The target is a DUF721 domain-containing protein from bacteria, and the binder is a nanobody. Both chains are numbered sequentially from their first residue.

Target: MKRKKFSIKPSQIPDIKTVLNETLKGSSLRLLLNKGVIINLFNEIINSLNPIFNSTVKVEDLNLKTKIIVVNVKNSTVKNEIFMYRSYIMNMINEKAGKKVINKIIFK
Starting nanobody: QVQLVESGGGLVQVGGSLRLSCVVSGSSFSGAIIGWYRQAPGKRREMVADILPNGGTNYAGSVKGRFTISRDNAKKTSYLQMNNVKPEDTGVYYCRLYSSGDYWGQGTQVTVSS

Modelled complex:
Amino acid sequence: MKRKKFSIKPSQIPDIKTVLNETLKGSSLRLLLNKGVIINLFNEIINSLNPIFNSTVKVEDLNLKTKIIVVNVKNSTVKNEIFMYRSYIMNMINEKAGKKVINKIIFK
Amino acid sequence: QVQLVESGGGLVQVGGSLRLSCVVSGSSFSGAIIGWYRQAPGKRREMVADILPNGGTNYAGSVKGRFTISRDNAKKTSYLQMNNVKPEDTGVYYCRLYSSGDYWGQGTQVTVSS
């Protein structure tokens, strides 16, 4: 657990786990954890922009290799508004992650 | 045409205070997000603070409690009040505007001396 970048922490069993890796078994599962962190960052950031976004904007897909996040927005007024913040959202996700994990947001 | 002009940089002693300003022209200001970033020589540019249209603020952990970001929508200006400055605060400070586009100012140098 040592140290995902920008890792969370509730204190993680820190020391001490078997390590071979800290992570879980297989790379699929690590990818799932990484997706979850990025999706959580997205949701936190849009909540700080406008709490109403949380009920209207949903992450539909995230591809860590292409660095594309796809979001569904049920309301066209909200879609236009959040689109204006797309650069901020991407920049904040990447800043908090400590590396470039997203380079495009697709709004459906 | 959008312009961001930073000012207020200069030399300041460790433990001192300095206030930076960023005046925005050519863009709607009240609905925009304003960010302050800094870059020390040889390091990557890093976020220092931002302020949302609703007044909500975010700070890098390294400056929290010492710096305060604010905005005056009538003057289309953001301020960064830097208190209790440290040597590691030395760098070029940039204003960033997130609106329909993503814009940067030219930067203002802050040098903290002991």

Whether a mutation helps, hurts or leaves binding alone is judged here by computation, and the structures are modelled too; nothing has been measured.

Problem: The first step changes two residues in CDR3 of the starting design, arginine 96 to leucine and tyrosine 98 to threonine. Is the double variant a stronger or weaker binder than the reference?

Solution: Much weaker, by prediction, so the starting design remains the reference. There, the binder's Tyr98 lies against Ser87 and Tyr88 of the target, while Arg96 only grazes the target's Asn91. With both mutations in place, the model finds no placement it can trust. Threonine has no aromatic ring to offer Tyr88, which may be part of the trouble, but the two changes are not separated.

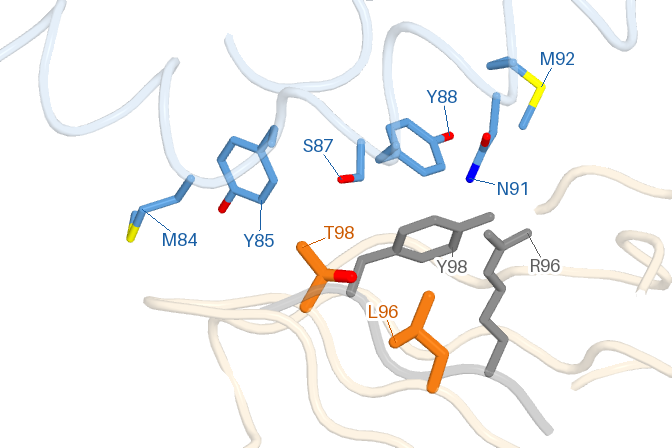
Tyrosine 98 to threonine and arginine 96 to leucine, with the old side chains in gray, the new ones in orange and target residues including Ser87, Tyr88 and Asn91 in blue. Only one of the repeated predictions is pictured each time, with dashes for its possible hydrogen bonds; only those that persist from model to model count as bonds in the text.

Problem: Next come aspartate 50 to serine in CDR2 and serine 99 to phenylalanine in CDR3. Assess whether this variant is likely to gain or lose affinity for the target.

Solution: It is predicted to lose affinity, and the reference stands. Asp50 hydrogen-bonds to the target's Tyr88 and rests against it; Ser50 keeps only a slight touch. At position 99, serine merely brushes Met84 of the target, and phenylalanine makes fuller contact with it. One contact shrinks while another grows, and the model does not show which mutation drives the loss.

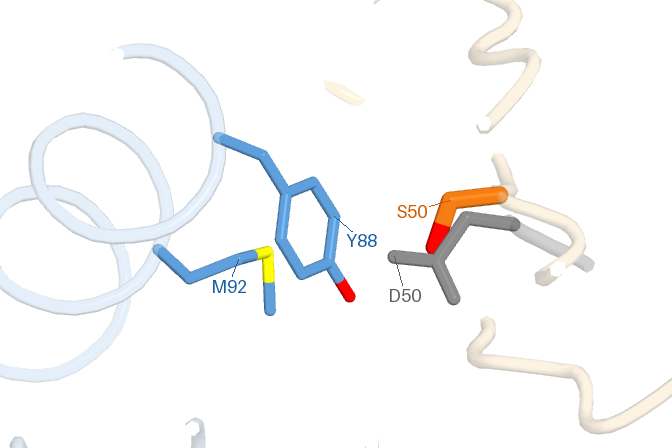
Aspartate 50 to serine, near Tyr88 and Met92 of the target.

Problem: This step makes a single mutation in CDR3, serine 100 to glycine. Is it an upgrade?

Solution: Yes, and a large one by prediction, so Gly100 is carried forward. Ser100 has only light contact with the target's Arg86. Gly100 forms a backbone-to-backbone hydrogen bond with Met84, and its backbone also bonds to Arg86. Elsewhere, the binder's Tyr98 picks up a hydrogen bond to Asn91. Glycine has no side chain, which probably lets the loop come close enough for its backbone to do the work.

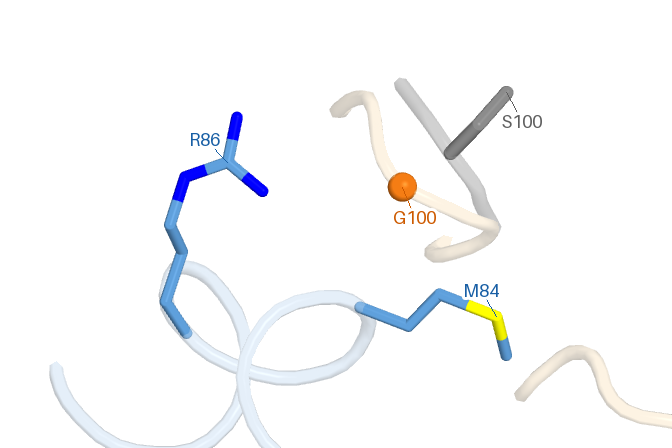
Serine 100 to glycine, beside Met84 and Arg86 of the target.

Problem: Three mutations now go into the Gly100 reference: glycine 31 to serine and isoleucine 33 to valine in CDR1, and tyrosine 98 to arginine in CDR3. Do they strengthen how the binder holds onto the target?

Solution: No, predicted binding gets far weaker, and none of the three is kept. In the reference, the backbone of Gly31 hydrogen-bonds to Tyr85, Ile33 nestles among Leu49, Tyr85 and Tyr88, and Tyr98 contacts Ser87 and Tyr88 while bonding to Asn91. The triple variant has no dependable modelled position. Swapping an aromatic ring for a charged chain at 98 is a plausible cause, though not an isolated one.

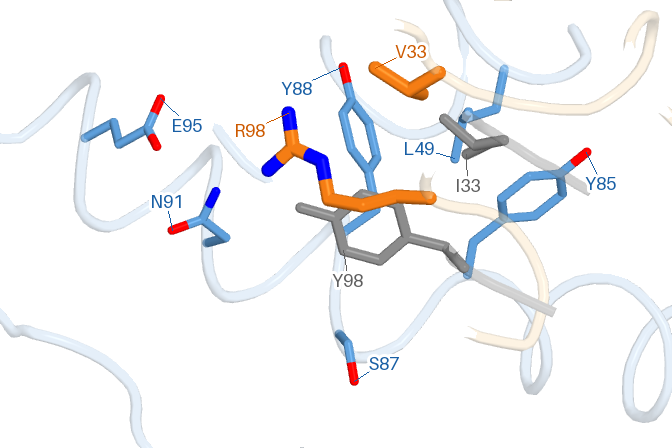
Tyrosine 98 to arginine and isoleucine 33 to valine, facing target residues including Tyr85, Ser87, Tyr88 and Asn91.

Problem: Two CDR2 mutations, aspartate 50 to tryptophan and proline 53 to isoleucine, are joined by serine 99 to isoleucine in CDR3. Is this variant a stronger or weaker binder than the reference?

Solution: Much weaker, the computation suggests, and the reference is unchanged. Asp50 starts out bonded to the target's Tyr88 and resting on it, while Pro53 and Ser99 lightly touch Tyr85 and Met84. No convincing complex emerges for the variant. All three new side chains are bulkier and more greasy than polar, so crowding is a reasonable suspicion, but the contacts cannot say where it begins.

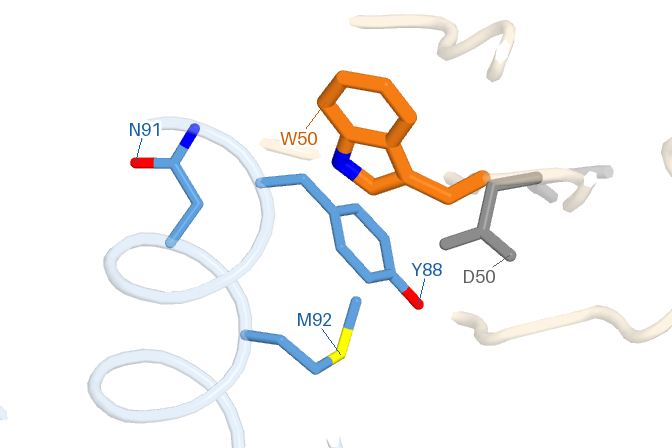
Aspartate 50 to tryptophan, near Tyr88, Asn91 and Met92 of the target.

Problem: This step combines leucine 52 to valine in CDR2 with tyrosine 98 to phenylalanine and glycine 100 to isoleucine in CDR3. Assess whether the variant is likely to gain or lose affinity.

Solution: It is expected to lose a great deal, so the reference holds. Position 52 trades contact with the target's Ser48 and Tyr88 for contact with Leu49. Phe98 still touches Ser87, Tyr88 and Asn91, but without tyrosine's hydroxyl it loses the hydrogen bond to Asn91. Ile100 gives up both backbone bonds, to Met84 and Arg86. The binder's Tyr37 and Arg96 gain bonds to Asn91, yet its Asp102 no longer rests on Ser87. The lost backbone bonds probably matter, though the mutations act together.

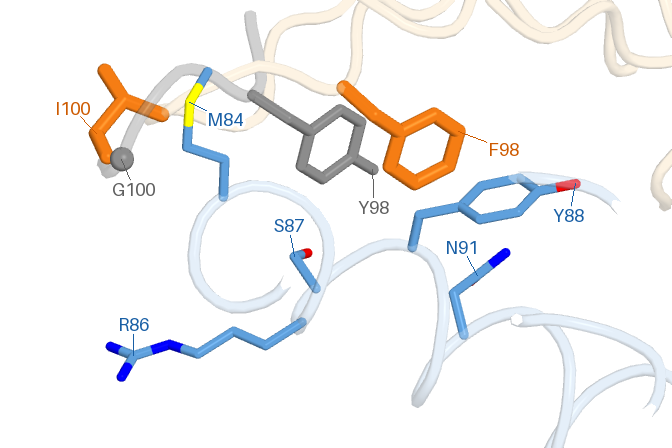
Tyrosine 98 to phenylalanine and glycine 100 to isoleucine, around Met84, Arg86, Ser87, Tyr88 and Asn91 of the target.

Problem: A single CDR3 mutation is tried here, serine 99 to arginine. Is it an upgrade?

Solution: No, it is predicted to be a downgrade, and Ser99 stays in the reference. The contacts do not explain why. Serine barely reaches the target's Met84, whereas arginine lies firmly against it, so the variant seems to gain something. More contact with one residue is evidently not enough to raise the predicted affinity.

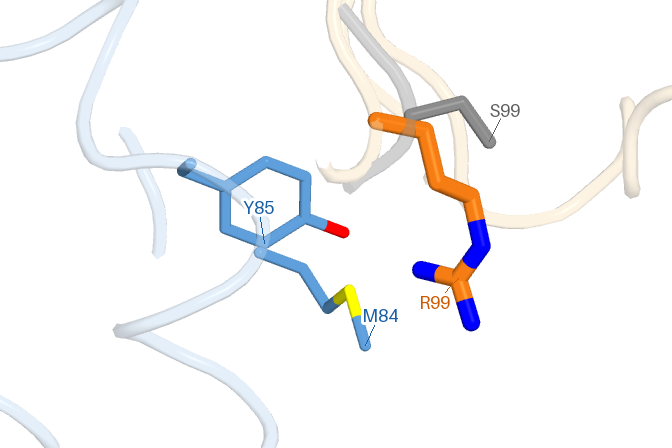
Serine 99 to arginine, beside Met84 and Tyr85 of the target.

Problem: Serine 99 to arginine is now paired with isoleucine 33 to valine in CDR1. Does the pair strengthen how the binder holds onto the target?

Solution: Yes, predicted binding is plainly stronger, and both mutations enter the reference. Val33 keeps its contact with the target's Tyr85 and Tyr88 but leaves Leu49. Arg99 now forms a salt bridge with Glu81, hydrogen-bonds to Tyr85 and lies along Met84. The match of positive arginine to negative glutamate likely helps. Arginine 99 alone lowers the prediction, so the gain belongs to the pair; valine 33 alone is untested.

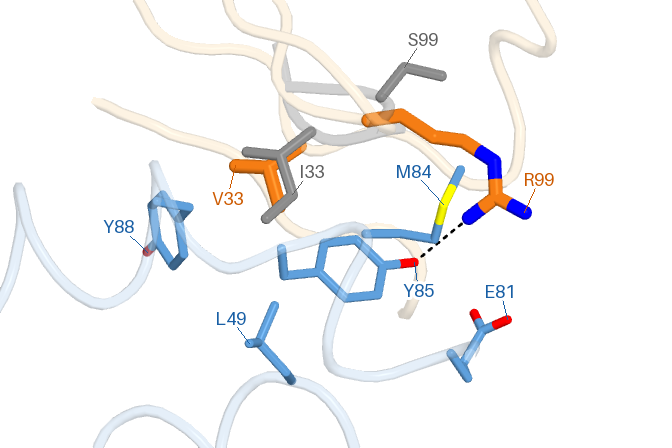
Isoleucine 33 to valine and serine 99 to arginine, among Leu49, Glu81, Met84, Tyr85 and Tyr88 of the target.

Problem: The next mutation is serine 28 to threonine, in CDR1. Is the variant a stronger or weaker binder than the reference?

Solution: Neither; it is predicted to be about on par, and the reference keeps Ser28. Neither side chain has a lasting contact with the target. Serine and threonine are also close relatives, both small and both carrying a hydroxyl, so a flat result away from the interface is unsurprising.

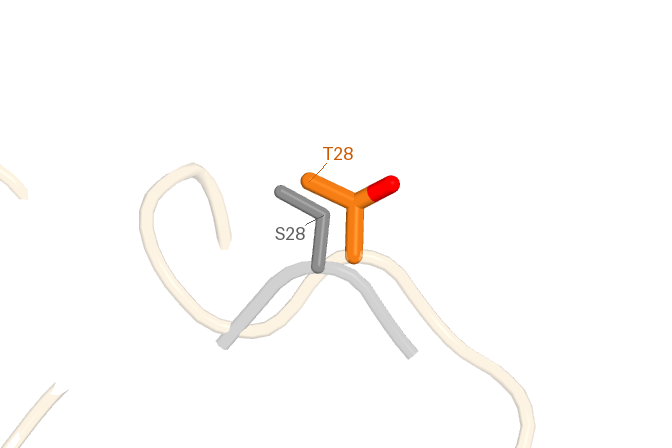
Serine 28 to threonine, with no target residue close enough to show.

Problem: Isoleucine 34 to valine, also in CDR1, is tested alone. Assess whether this variant is likely to gain or lose affinity.

Solution: Likely neither; affinity is predicted to hold, and Ile34 remains in the reference. Position 34 has no stable contact with the target before or after. The binder's Asp102 does gain a hydrogen bond to the target's Asn91, but the overall prediction hardly moves. The mutation trims one greasy side chain to a slightly smaller one, a mild change.

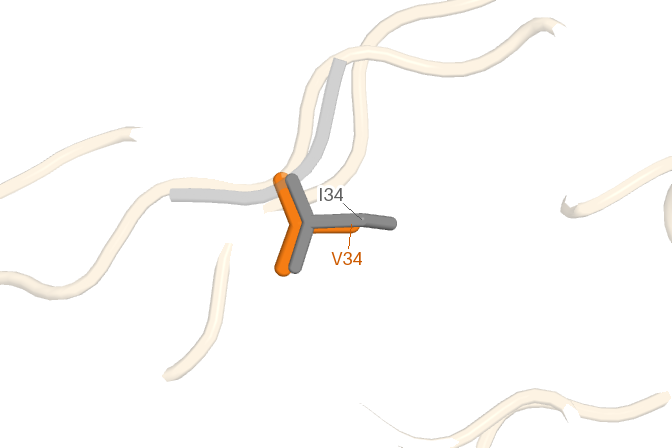
Isoleucine 34 to valine, with no target residue within drawing distance.

Problem: Three CDR3 residues change at once: arginine 96 to serine, arginine 99 to glycine and glycine 100 to serine. Is the combination an upgrade?

Solution: No, it is a predicted downgrade, and the reference keeps all three original residues. Gly99 has no side chain with which to hold Glu81 or bond to Tyr85, and only skims Met84. Ser100 loses the backbone bonds to Met84 and Arg86, and Ser96 drops a faint contact with Asn91. Asp102 swaps its contact with Ser87 for a hydrogen bond to the same residue. Losing the charge pairing with Glu81 probably hurts, but its share is unknown.

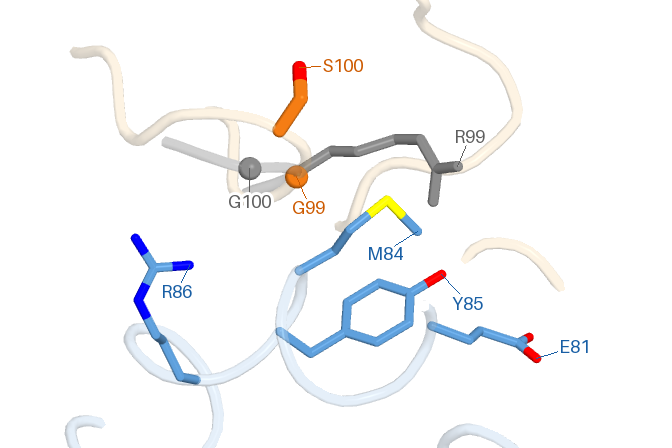
Arginine 99 to glycine and glycine 100 to serine, near Glu81, Met84, Tyr85 and Arg86 of the target.

Problem: Valine 33 to isoleucine in CDR1 is combined with arginine 99 to threonine and aspartate 102 to glutamate in CDR3. Do these mutations strengthen the binder's hold?

Solution: No, predicted binding becomes far weaker, so the reference is retained. Ile33 touches Tyr85 and Tyr88 just as valine does. Thr99, short and uncharged, has no steady contact in place of arginine's links to Glu81, Met84 and Tyr85. Glu102 barely meets Ser87. In CDR2, Pro53 loses its contact with Tyr85, and Asn54 its hydrogen bond to the backbone of Ser48. The missing arginine is a likely contributor, not a proven one.

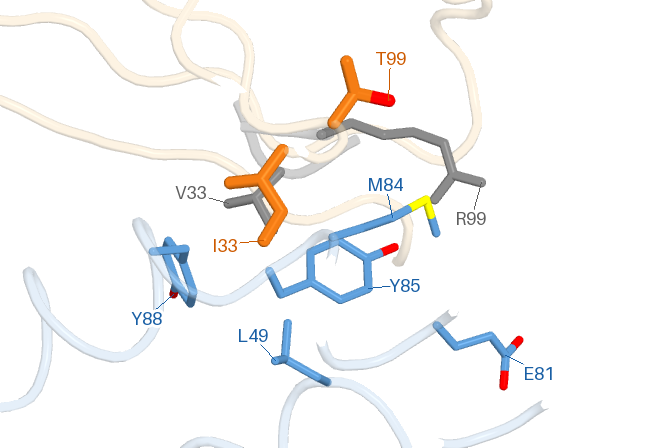
Valine 33 to isoleucine and arginine 99 to threonine, around Leu49, Glu81, Met84, Tyr85 and Tyr88 of the target.

Problem: This step takes leucine 52 to phenylalanine and proline 53 to valine in CDR2, plus glycine 100 to lysine in CDR3. Is the variant a stronger or weaker binder than the reference?

Solution: Much weaker, according to the model, and the reference stays put. Leu52 fits against the target's Ser48, Leu49 and Tyr88, Pro53 sits on Tyr85, and Gly100 supplies backbone bonds to Met84 and Arg86. The variant yields no reliable arrangement to compare. A long, positively charged lysine in glycine's place, near the target's own Arg86, looks unfavorable, but the blame cannot be assigned.

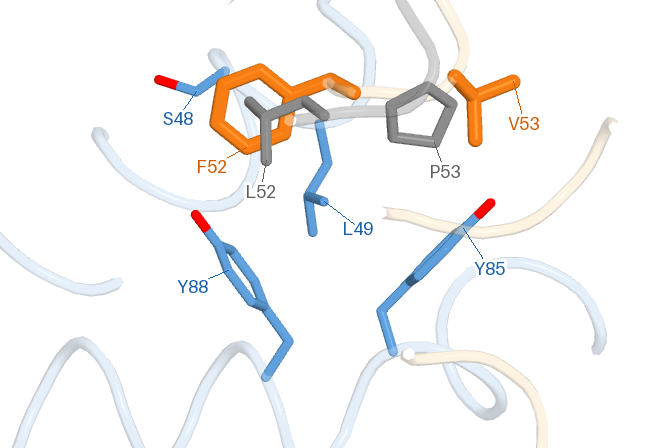
Leucine 52 to phenylalanine and proline 53 to valine, against Ser48, Leu49, Tyr85 and Tyr88 of the target.

Problem: Valine 33 to tyrosine in CDR1 is made alongside arginine 96 to leucine and arginine 99 to tyrosine in CDR3. Assess whether this variant is likely to gain or lose affinity.

Solution: It is likely to lose affinity, and heavily, in the computed comparison; the reference is untouched. Val33 contacts the target's Tyr85 and Tyr88, Arg99 pairs with Glu81, and Arg96 brushes Asn91. The model cannot place the variant with any assurance. Two positive charges disappear, including the one facing Glu81, which may be part of the reason.

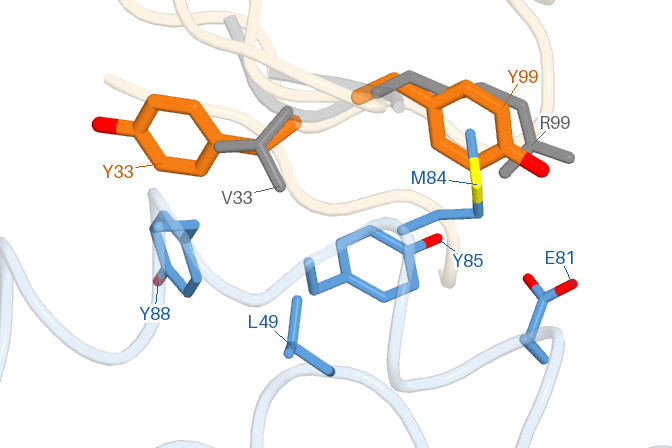
Arginine 99 to tyrosine and valine 33 to tyrosine, near Leu49, Glu81, Met84, Tyr85 and Tyr88 of the target.

Problem: Glycine 31 to serine in CDR1 is joined by tyrosine 98 to tryptophan and arginine 99 to lysine in CDR3. Is this an upgrade?

Solution: No, a downgrade by prediction, and the reference carries on as before. Ser31 preserves the backbone hydrogen bond to Tyr85. Trp98 still covers Ser87 and Tyr88 but loses the bond to Asn91. Lys99 keeps the positive charge and the contact with Met84, yet loses the salt bridge to Glu81 and the bond to Tyr85. Asp102 also leaves Ser87. The lost polar links at 98 and 99 are the likeliest explanation, taken together.

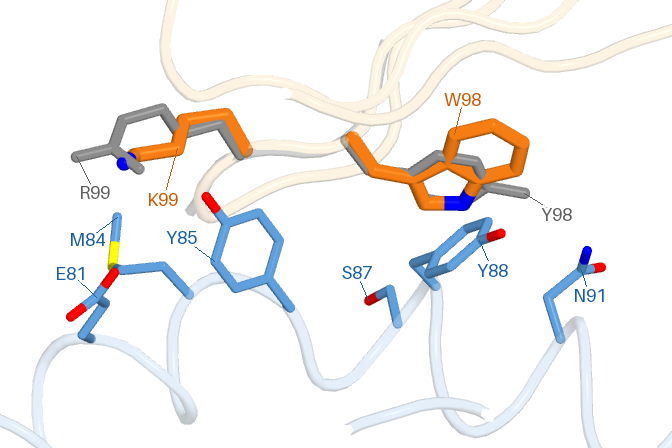
Tyrosine 98 to tryptophan and arginine 99 to lysine, among Glu81, Met84, Tyr85, Ser87, Tyr88 and Asn91 of the target.

Problem: Glycine 100 to serine is now made alone in the current reference. Does it strengthen how the binder holds onto the target?

Solution: No, binding is predicted to get weaker, and Gly100 stays. Ser100 retains the backbone hydrogen bond to the target's Arg86 but loses the one to Met84. The neighboring Arg99 also loses its salt bridge with Glu81. Even a small side chain seems unwelcome here, perhaps because it disturbs the loop that also carries Arg99.

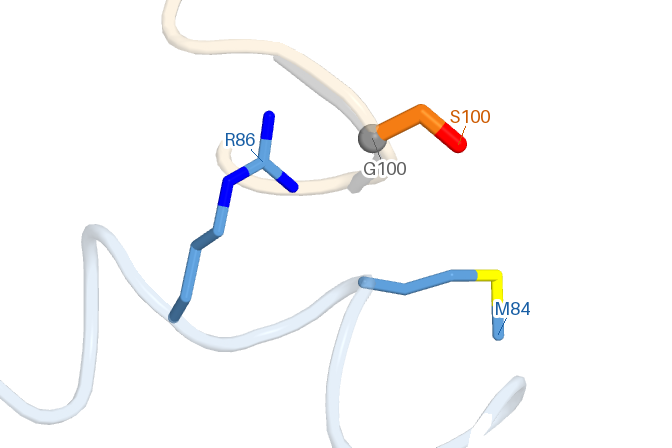
Glycine 100 to serine, beside Met84 and Arg86 of the target.

Problem: Glycine 31 to phenylalanine in CDR1 is paired with proline 53 to alanine in CDR2. Is the variant a stronger or weaker binder than the reference?

Solution: Neither; the prediction puts it about level, so neither mutation is adopted. Phe31 keeps the backbone hydrogen bond to the target's Tyr85, a bond that does not rely on the side chain. Ala53, smaller than proline, has only a thin contact with the same tyrosine. The pair appears tolerated, though opposing small effects could be hidden inside it.

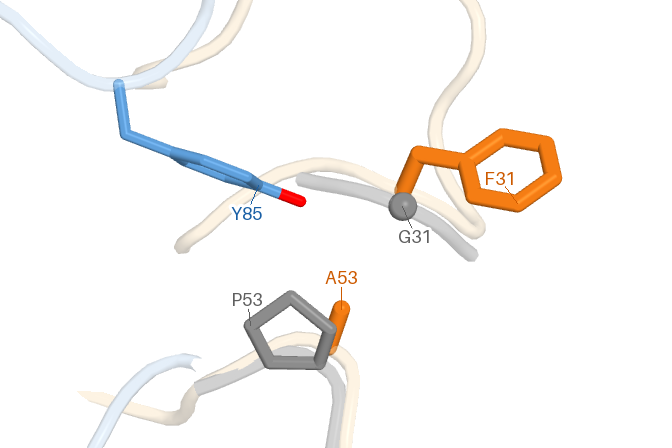
Glycine 31 to phenylalanine and proline 53 to alanine, both near Tyr85 of the target.

Problem: A single mutation in CDR2 follows, asparagine 58 to tyrosine. Assess whether it is likely to gain or lose affinity.

Solution: It is likely to lose affinity, with a large predicted drop, and Asn58 is kept. Asparagine scarcely touches the target's Tyr88. Tyrosine looks busier, hydrogen-bonding to Ser48 and resting on it, but the binder's Asp50 loses its hydrogen bond to Tyr88. The larger ring may push its surroundings out of place, although the contacts do not fully account for so big a fall.

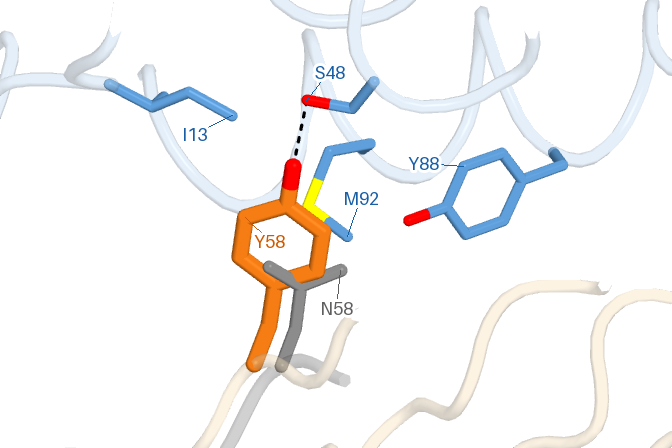
Asparagine 58 to tyrosine, near Ser48, Tyr88 and Met92 of the target.

Problem: Serine 28 to threonine and glycine 31 to arginine in CDR1 are combined with aspartate 50 to threonine in CDR2. Is this combination an upgrade?

Solution: Yes, a plain upgrade by prediction, and all three mutations join the reference. Arg31 adds a salt bridge with the target's Glu81 while keeping the backbone bond to Tyr85. Thr50 gives up Asp50's contact and hydrogen bond with Tyr88, and only grazes Met92. Thr28 still has no steady contact. The new charge pairing is the likeliest source of the gain, but arginine 31 is not tested by itself.

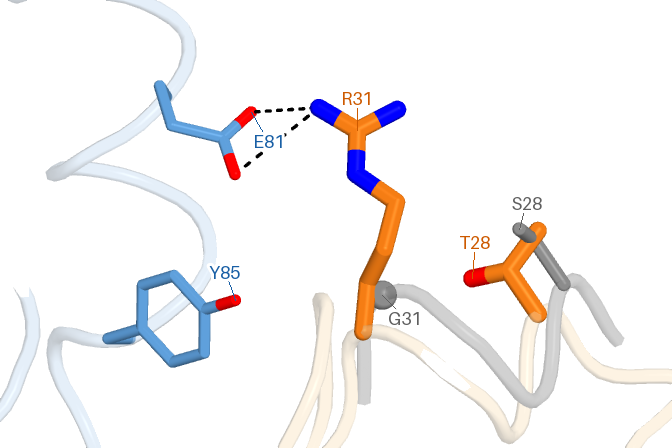
Glycine 31 to arginine and serine 28 to threonine, with Glu81 and Tyr85 of the target.

That last variant is the best design overall, with a large predicted improvement over the start. It carries Thr28, Arg31, Val33, Thr50, Arg99 and Gly100.

Final design: QVQLVESGGGLVQVGGSLRLSCVVSGSTFSRAVIGWYRQAPGKRREMVATILPNGGTNYAGSVKGRFTISRDNAKKTSYLQMNNVKPEDTGVYYCRLYRGGDYWGQGTQVTVSS

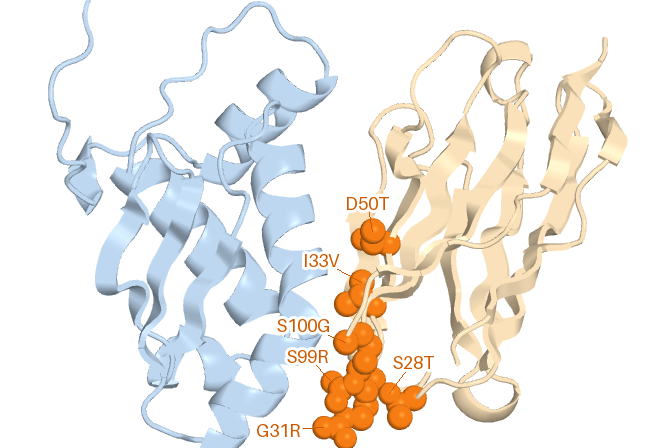
The whole final complex, with the target in pale blue, the binder in pale orange and the side chains that differ from the start as orange spheres.

What the predictions favor is a binder that meets this helical surface with a few well-placed polar links around a snug nonpolar core. Position 100 has the clearest lesson: glycine is preferred, serine is worse when tested alone, and isoleucine and lysine appear only in losing combinations. Arginine suits position 99, where it can reach Glu81, Tyr85 and Met84, but its benefit is seen only with valine at 33. Arginine at 31 offers Glu81 a second positive partner, again with its own share unproven.

Tyrosine is the safest choice at 98, combining an aromatic ring for Tyr88 with a hydrogen bond to Asn91. Threonine, arginine, phenylalanine and tryptophan all appear there in weaker variants, though never alone. A modest nonpolar side chain fits position 33, and leucine serves position 52 against Ser48 and Tyr88. Proline 53 adds contact with Tyr85, but alanine seems tolerable there alongside phenylalanine 31. Asparagine 54, never varied, bonds to the backbone of Ser48, and aspartate 102 bonds to Asn91 in the final model.

The predictions advise against tyrosine at 58, and against giving up the charge at 99. Aspartate 50 looks dispensable, since threonine replaces it in the best design, but serine and tryptophan there occur only in losing combinations. Positions 28 and 34 lie away from the target and tolerate the small changes tried. Above all, extra contact is no guarantee: arginine 99 alone and tyrosine 58 both gain contacts and are still predicted to bind less well.